Engineer: The surface this antibody Fv covers spans strands, a helix and nearby loops of a ribosome hibernation-promoting factor, an HPF/YfiA family protein from an unclassified Paraclostridium.

The target is: MNIRVIGKNINPTESINAKIESKMEKLQQYLNVDTDVKVTISAEKEKQTVEVTVLPIKGPIIRAEEGQKDLYSAIDGVYDKLYKQLRKYKTRSKNRKIVIKV

The starting Fv is: VH: QVQLVQSGGEVKKPGASVKVSCKASGYTSTYSYISWVRQAPGQGLEWMGWILLSNGNPNYEQKFQGRVTMTTDTSTGTAYMELRSLTSDDTAVYYCARLGRFYASGSTGTRLVVWGQGTTVTVSS VL: DIQLTQSPDSLAVSLGERATINCKSSQSLLTPLLEVNKLAWYQQKPGQPPKLLIYWASNRASGVPDRFSGSGSGTDFTLTISSLQAEDVAVYYCQQLYTSPYTFGGGTKVDIK

This is the structural model for those sequences.
């Protein structure tokens, strides 16, 4: 996967990038190497938001968003949402593949 | 800190096979992809394919489909490339490389493209 | 397959002068989601593996001197060495990372004039 992190009103630090990278790496097994992942982080007064868009080569665009007071908690939350969606997509794809072969 | 160490050079006869190893060390992730690239004497770089270390799923360049097998041993962090039915046109240095997967806007991101030292394969009758 | 055409095939430049290497792609390397050009530049010295200089057309890899810069978008890309040094004598390759197979350009040999 190819990951781009974009900051709106916040500059991504090396530690933020490392956290995002570590979480997204755990999703690699559900994605191919050509998959693009856009991560947008934004900061407002009391809310830090992480939005992730995944463009797989095959299948629908996958999106998740999480807002928390703490950016690291927002990264954890968005990962959990993406993991749930990617797991469902992989299961649905296998079921369609099995039905076609039958 | 990541290093890729390849097996030693080999001399083969036409029709034989060669299997090159590439051991990753340091902070190696099982979710890393290993690419194989070759370079004939005096020639440019030619991409052969890749493999994901965690599950051993390969992707081959069409030219090599049917002659190449890429495998992994996740317990040792080692990737393998086997090229069968060798001809003199297969004489080359064979490299393994780890692809980078990260870009950070407005800051230094981690881009880890690491190449092995190369393995010389000579095919002569 | 995406073809990459490098020009010139060889280049002789005086020490301290600017070297310019071009890479042209048979199709756009600009990605729709990330809005980056998936092009890399490598330096290869005799008997050594390639070394990454530039990724995504314009981003210097860690430890690469500031005299190396990448520019361009879409199909036309340039590697510039602003002040050539003796240690910059090498062959330079572009590679597209847009889609498999991840093809390389033919290379440009840079020598001191």
């Amino acid at each position: 996967m190819n990951i781009r992190v974009i900051g709106k009103n916040i500059n991504p630090t090396e530690s933020i990038n490392a956290k995002i990278e570590s979480k997204m790496e755990k999703l690699q097994q559900y994605l191919n190497v050509d998959t693009d992942v856009k991560v947008t982080i934004s900061a407002e007064k009391e809310k830090q938001t992480v939005e992730v868009t995944v463009l797989p080569i095959k299948g629908p665009i996958i999106r998740a968003e999480e807002g928390q007071k703490d950016l690291y908690s927002a990264i954890d939350g968005v990962y959990d949402k993406l993991y749930k969606q990617l797991r469902k997509y992989k299961t649905r794809s296998k079921n369609r593949k099995i039905v076609i072969k039958v | 800190q990541v290093q890729l160490v390849q097996s030693g050079g080999e001399v083969k006869k036409p029709g034989a096979s060669v299997k090159v190893s590439c051991k990753a060390s340091g902070y190696t992730s099982t979710y890393s992809y290993i690419s194989w690239v070759r370079q004939a004497p005096g020639q440019g770089l030619e991409w052969m394919g890749w493999i994901l270390l965690s599950n051993g799923n390969p992707n081959y360049e069409q030219k090599f489909q049917g002659r190449v097998t890429m495998t992994t041993d996740t317990s040792t962090g080692t990737a393998y490339m086997e090229l069968r039915s060798l001809t003199s046109d297969d004489t080359a240095v064979y490299y393994c490389a780890r692809l980078g997967r990260f870009y950070a806007s407005g800051s230094t991101g981690t881009r880890l493209v690491v190449w092995g030292q190369g393995t010389t394969v000579t095919v002569s009758s | 397959d995406i073809q990459l055409t490098q020009s010139p095939d060889s280049l002789a430049v005086s020490l301290g002068e600017r070297a310019t290497i071009n890479c042209k792609s048979s199709q756009s390397l600009l990605t729709p989601l990330l809005e980056v050009n998936k092009l890399a530049w490598y330096q290869q010295k005799p008997g050594q593996p390639p070394k990454l200089l530039i990724y995504w057309a314009s981003n210097r890899a860690s430890g690469v001197p500031d005299r190396f810069s990448g520019s361009g978008s879409g199909t036309d890309f340039t590697l510039t060495i602003s002040s050539l040094q003796a240690e910059d004598v090498a062959v330079y390759y572009c590679q597209q990372l847009y889609t498999s197979p991840y093809t390389f350009g033919g290379g440009t040999k840079v020598d001191i004039k």

Analyst: The structures, and every verdict on whether binding rises, falls or holds, are computed rather than measured. Numbering is sequential along each chain and follows no antibody scheme. I mark binder residues as heavy or light.

Engineer: Does the binder attach better after heavy A104V?

Analyst: No, it is predicted to attach about as before. In CDR-H3, alanine only grazes target V5, while valine rests against V5 and N17. However, heavy S107 loses its hydrogen bond to the backbone of target P12, which may cancel the gain. The starting design remains the current lead.

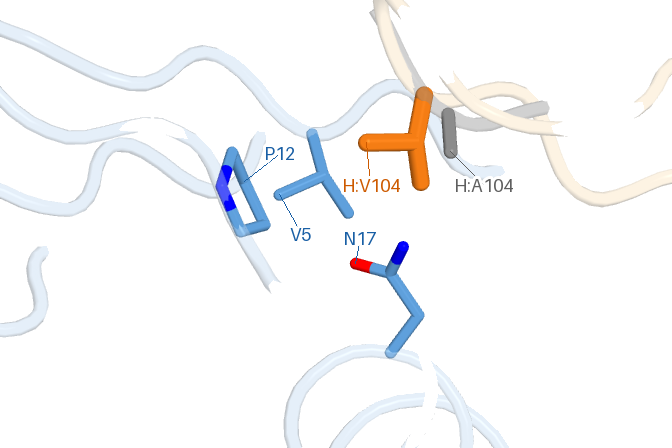
Heavy A104V near target V5, P12 and N17, with the old side chain gray, the new one orange and target residues blue. Here and below, any dashes link polar atoms that lie close in one sampled model; the description keeps to bonds found in a majority of the models.

Engineer: Does heavy S107F leave the target bound more firmly?

Analyst: No, about as firmly in the prediction, so it is not kept. This CDR-H3 serine hydrogen bonds to target N17 and the P12 backbone, whereas phenylalanine finds no lasting contact. Those bonds seem to contribute little.

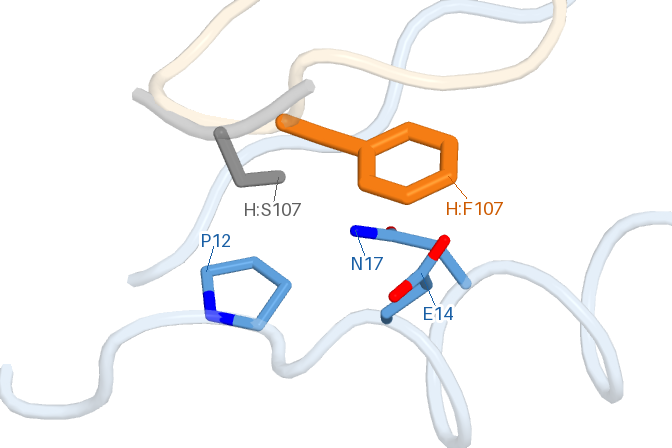
Heavy S107F with target P12, E14 and N17.

Engineer: How does heavy S107I alter recognition?

Analyst: Predicted recognition is essentially unchanged, and the current lead stays. Isoleucine trades the serine's bonds for packing against target N2 and R4. The binder shifts, and heavy T108 gains hydrogen bonds to target I3 and E21, while those from heavy S29 to target E25 and light L34 to target R4 disappear. The exchange looks roughly even.

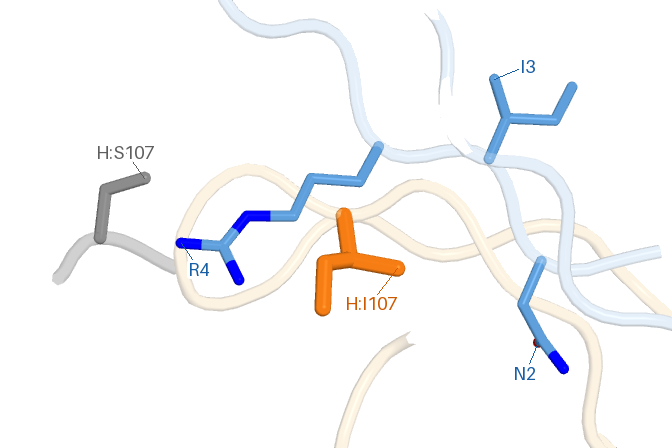
Heavy S107I with target N2, I3 and R4, the old binder overlaid on the new pose.

Engineer: If I introduce heavy A104G, does binding go down?

Analyst: No, predicted binding goes up, and this variant becomes the current lead. Where alanine brushed target V5, the glycine backbone hydrogen bonds to N17 and E21 on the target helix. In the shifted pose, the heavy G106 backbone bonds to target V5 and E21, and the heavy S107 backbone to E21, though contacts with target P12 and Q29 go. Glycine probably permits a loop shape that alanine and valine disfavor.

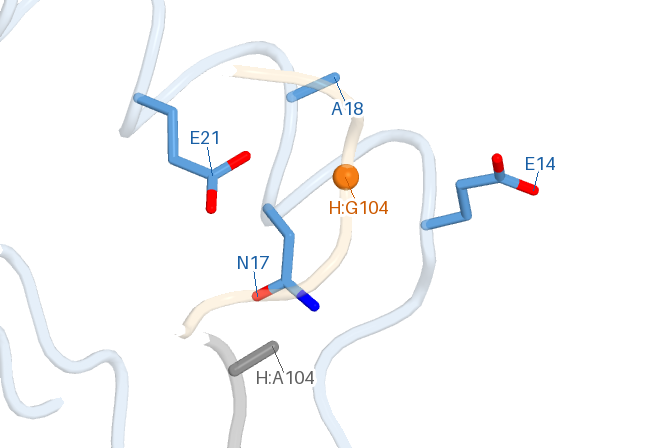
Heavy A104G with target E14, N17, A18 and E21, the old binder overlaid on the new pose.

Engineer: Where does the heavy S107Y variant land relative to the current lead?

Analyst: Below it in predicted binding, so serine stays. Tyrosine makes no stable contact, and target E21 loses its hydrogen bonds with this position and with heavy G104, G106 and T108. Bulky residues were tolerated here earlier, so the rearranged loop may be less accommodating.

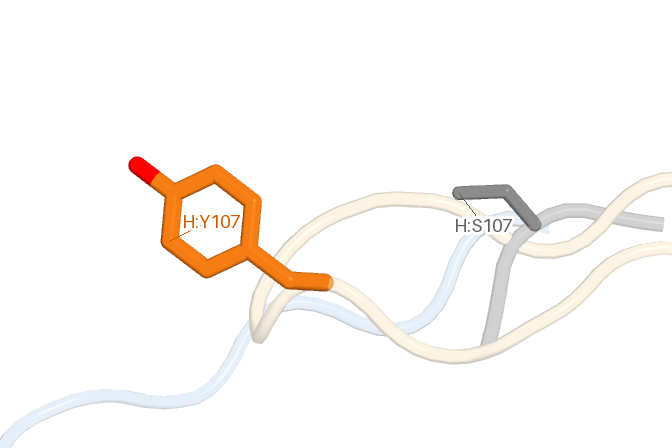
Heavy S107Y, the old binder overlaid on the new pose, with no target residue near enough to draw.

Engineer: Do heavy G100I, heavy G109S and light S100H together do anything to binding?

Analyst: Yes, they are predicted to strengthen it, and all three enter the current lead. In CDR-L3, serine hardly reached target D34, whereas light H100 packs against V33 and D34 and hydrogen bonds to D34 through both backbone and side chain. Neither new CDR-H3 residue holds a contact, although heavy G109 had skimmed target M1 and N2.

The pose also moves. Heavy R101 gains hydrogen bonds to target N2 and the backbones of I3 and V33, while heavy G104 loses its bonds to the helix. Histidine is a plausible partner for aspartate, but no single substitution can take the credit.

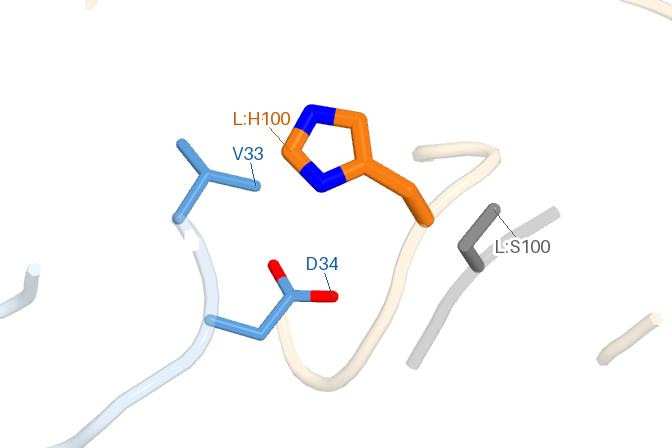
Light S100H with target V33 and D34.

Engineer: Does the binder attach better with heavy R111Y?

Analyst: No, it is predicted to attach far less well, so arginine stays. The arginine has no persistent target contact, while tyrosine bonds to the target M1 backbone and lies against N2. But the binder moves, and heavy R101 abandons target N2, I3 and V33 for a salt bridge with E21. The new contacts apparently cost a more valuable arrangement.

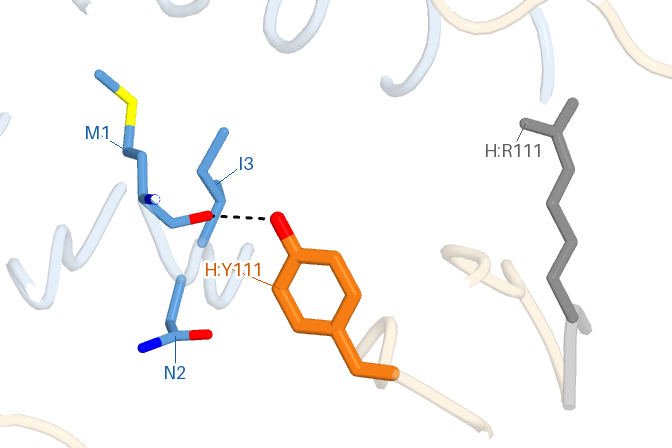
Heavy R111Y with target M1, N2 and I3, the old binder overlaid on the new pose.

Engineer: Do heavy F102W, heavy T110D and light Y102D leave the target bound more firmly?

Analyst: No, less firmly as modelled, and none is kept. In CDR-H3, tryptophan covers the same target residues as phenylalanine, namely I3, V5, N17, I20 and E21, and heavy position 110 has no lasting contact either way. In CDR-L3, aspartate loses the tyrosine's packing and hydrogen bond with target D34. Heavy R101 also releases target V33, and heavy S105 leaves target V5. Repulsion from D34 could contribute, but the substitutions' effects cannot be separated.

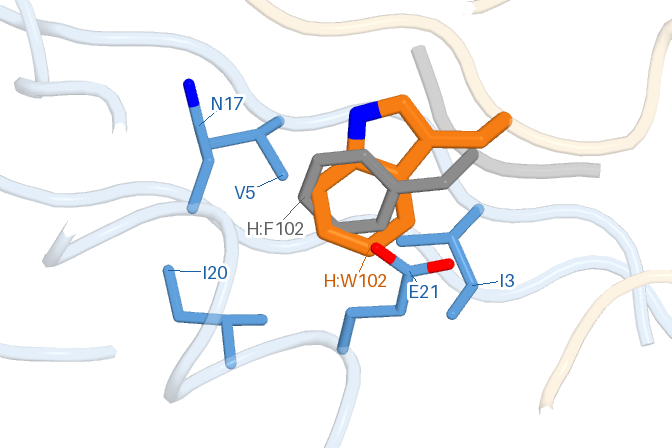
Heavy F102W with target I3, V5, N17, I20 and E21.

Engineer: How does light Y102F alone alter recognition?

Analyst: Predicted recognition worsens, so tyrosine stays. Without the hydroxyl, the hydrogen bond to target D34 is gone and the ring scarcely meets that residue. Light H100 also loses its packing against target V33. This suggests that the acidic loop residue needs a hydrogen bond donor here, which neither phenylalanine nor aspartate supplies.

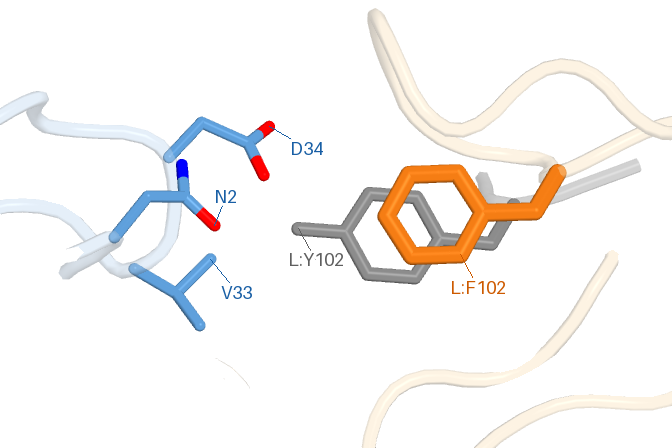
Light Y102F with target N2, V33 and D34.

Engineer: If I introduce light T31S, does binding drop?

Analyst: No, it is predicted to rise, making this variant the current lead. The CDR-L1 threonine only brushes target D36, whereas serine hydrogen bonds to it. Both carry a hydroxyl, so removing the methyl group probably lets it turn toward the carboxylate.

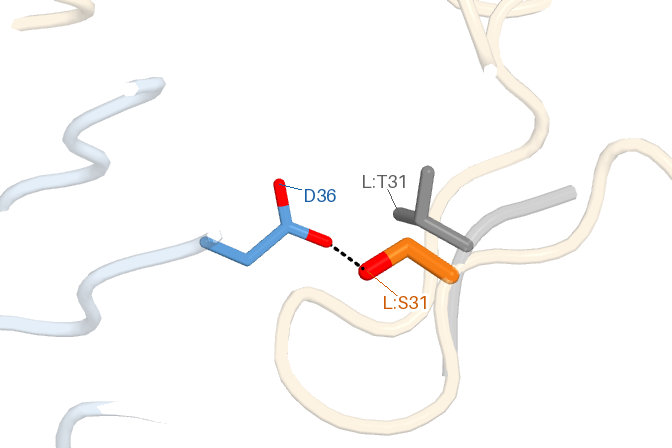
Light T31S with target D36.

Engineer: Where does heavy F102Y land against the current lead?

Analyst: Below it in computed binding, and phenylalanine stays. Phenylalanine sits between target I3 and V5 on the strand and N17, I20 and E21 on the helix, while tyrosine holds none of them. The pose changes, and heavy R101 loses its backbone pairing with target I3 and turns to E21. Since the larger tryptophan kept the ring's contacts, the likely problem is a hydroxyl in a largely nonpolar site.

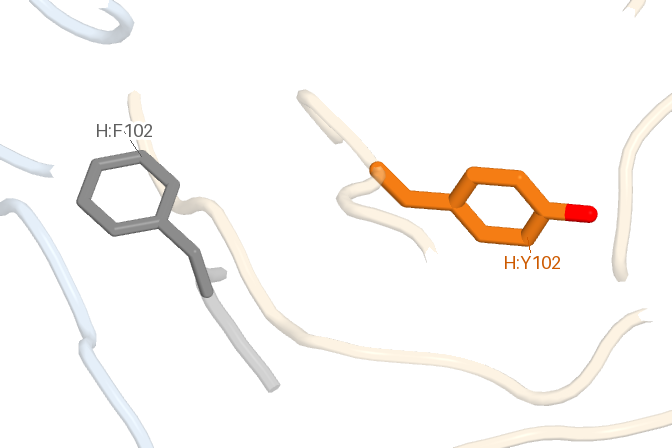
Heavy F102Y, the old binder overlaid on the new pose, with no target residue near enough to draw.

Engineer: Does heavy N57K do anything to binding at all?

Analyst: Not really, it is predicted to be neutral and is not carried forward. Neither residue at this CDR-H2 position engages the target consistently. Heavy T30 and Y31 lose hydrogen bonds to target E25, apparently at little cost.

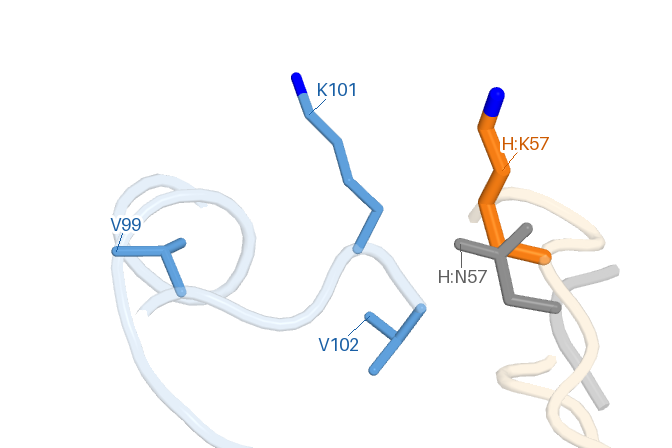
Heavy N57K with target V99, K101 and V102.

Engineer: Does the binder attach better after heavy Y33F?

Analyst: No, it is expected to attach less well, so tyrosine stays. Both rings rest on target V33, so this CDR-H1 position's own contacts do not explain the result. The pose shifts, however, and heavy R101 loses its bonds to the target I3 and V33 backbones, as does heavy Y31 with target M1. The hydroxyl may support that arrangement indirectly.

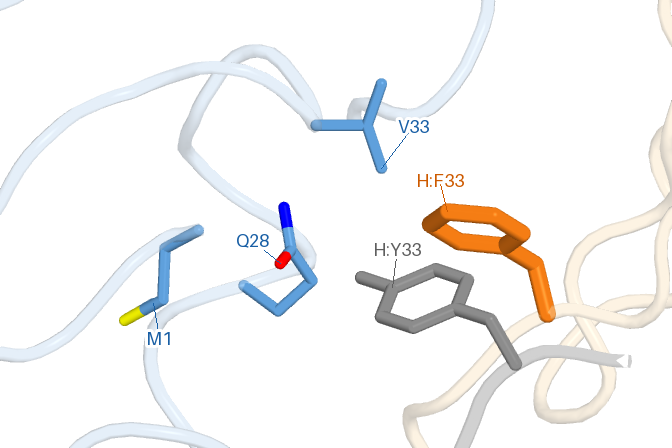
Heavy Y33F with target M1, Q28 and V33.

Engineer: Does light L33I leave the target held more firmly?

Analyst: No, less firmly in the prediction, and leucine stays. This CDR-L1 leucine lies across target strand residues D36, V37, K38, T53 and L55. Isoleucine keeps all but K38, yet the binder shifts and heavy S29, T30 and Y31 lose hydrogen bonds to target E21, E25 and M1, respectively. Branching nearer the backbone may fit this surface less well and tilt the whole Fv.

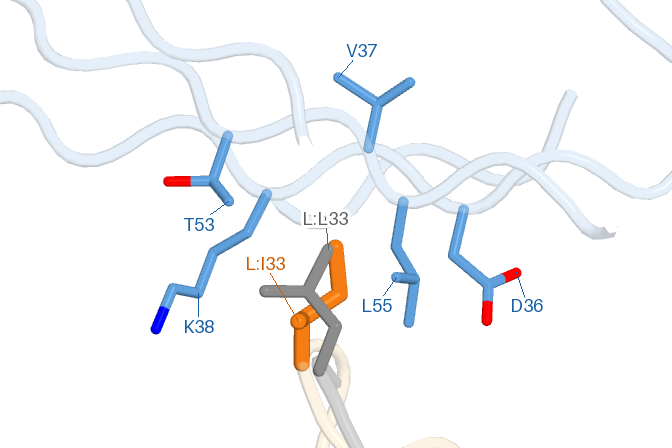
Light L33I with target D36, V37, K38, T53 and L55.

Engineer: How does heavy Y31F alter recognition?

Analyst: Modelled recognition is about the same, so the current lead stands. The CDR-H1 tyrosine's hydrogen bonds to target M1 and E25 go, but phenylalanine still packs against I3, E21 and E25 and adds M1 and M24. The extra nonpolar contact may offset the lost bonds.

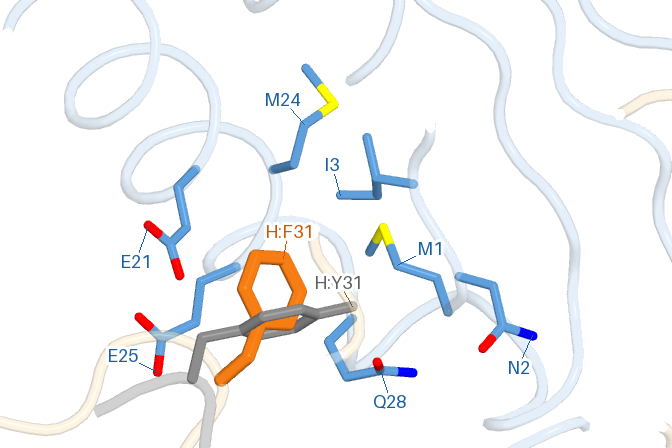
Heavy Y31F with target residues including M1, I3, E21, M24 and E25.

Engineer: Which design comes out best overall?

Analyst: The one carrying heavy G100I, A104G and G109S with light T31S and S100H. Its predicted binding is far better than the starting design's, with moderate confidence in the modelled interface.

Its sequence is: VH: QVQLVQSGGEVKKPGASVKVSCKASGYTSTYSYISWVRQAPGQGLEWMGWILLSNGNPNYEQKFQGRVTMTTDTSTGTAYMELRSLTSDDTAVYYCARLIRFYGSGSTSTRLVVWGQGTTVTVSS VL: DIQLTQSPDSLAVSLGERATINCKSSQSLLSPLLEVNKLAWYQQKPGQPPKLLIYWASNRASGVPDRFSGSGSGTDFTLTISSLQAEDVAVYYCQQLYTHPYTFGGGTKVDIK

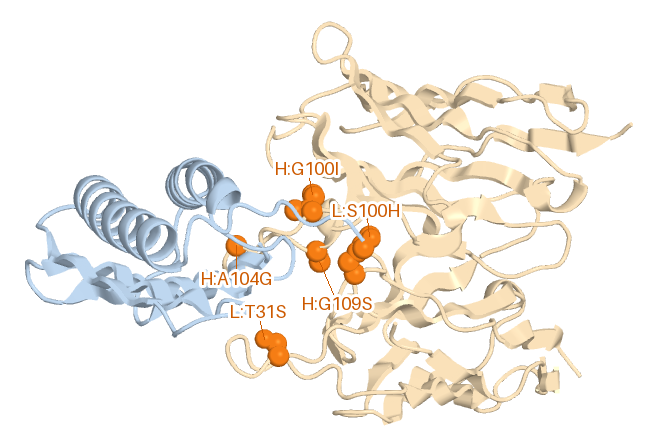
The whole final complex, with the target pale blue, the binder pale orange and side chains that differ from the start as orange spheres.

Engineer: What does this target want from a binder?

Analyst: The predictions favor a CDR-H3 that pairs with the target's first strand, through the backbones of heavy R101 and Y103 against target I3 and V5. They favor a nonpolar ring at heavy 102, between that strand and the helix, and glycine at heavy 104, probably for loop shape.

Around the target's acidic residues, they favor hydrogen bond donors and positive charges. Heavy R101 and light T99, H100 and Y102 meet target D34, while light S31 and K38 meet target D36. Leucine at light 33 suits the strand surface, tyrosine at heavy 33 is preferred over phenylalanine beside target V33, and either ring serves at heavy 31.

They argue against adding a hydroxyl at heavy 102, removing one at light 102 or heavy 33, putting isoleucine at light 33, or placing tyrosine at heavy 107 in the rearranged loop. Above all, they disfavor tyrosine in place of heavy R111, where new local contacts come with the loss of heavy R101's hold on the strand.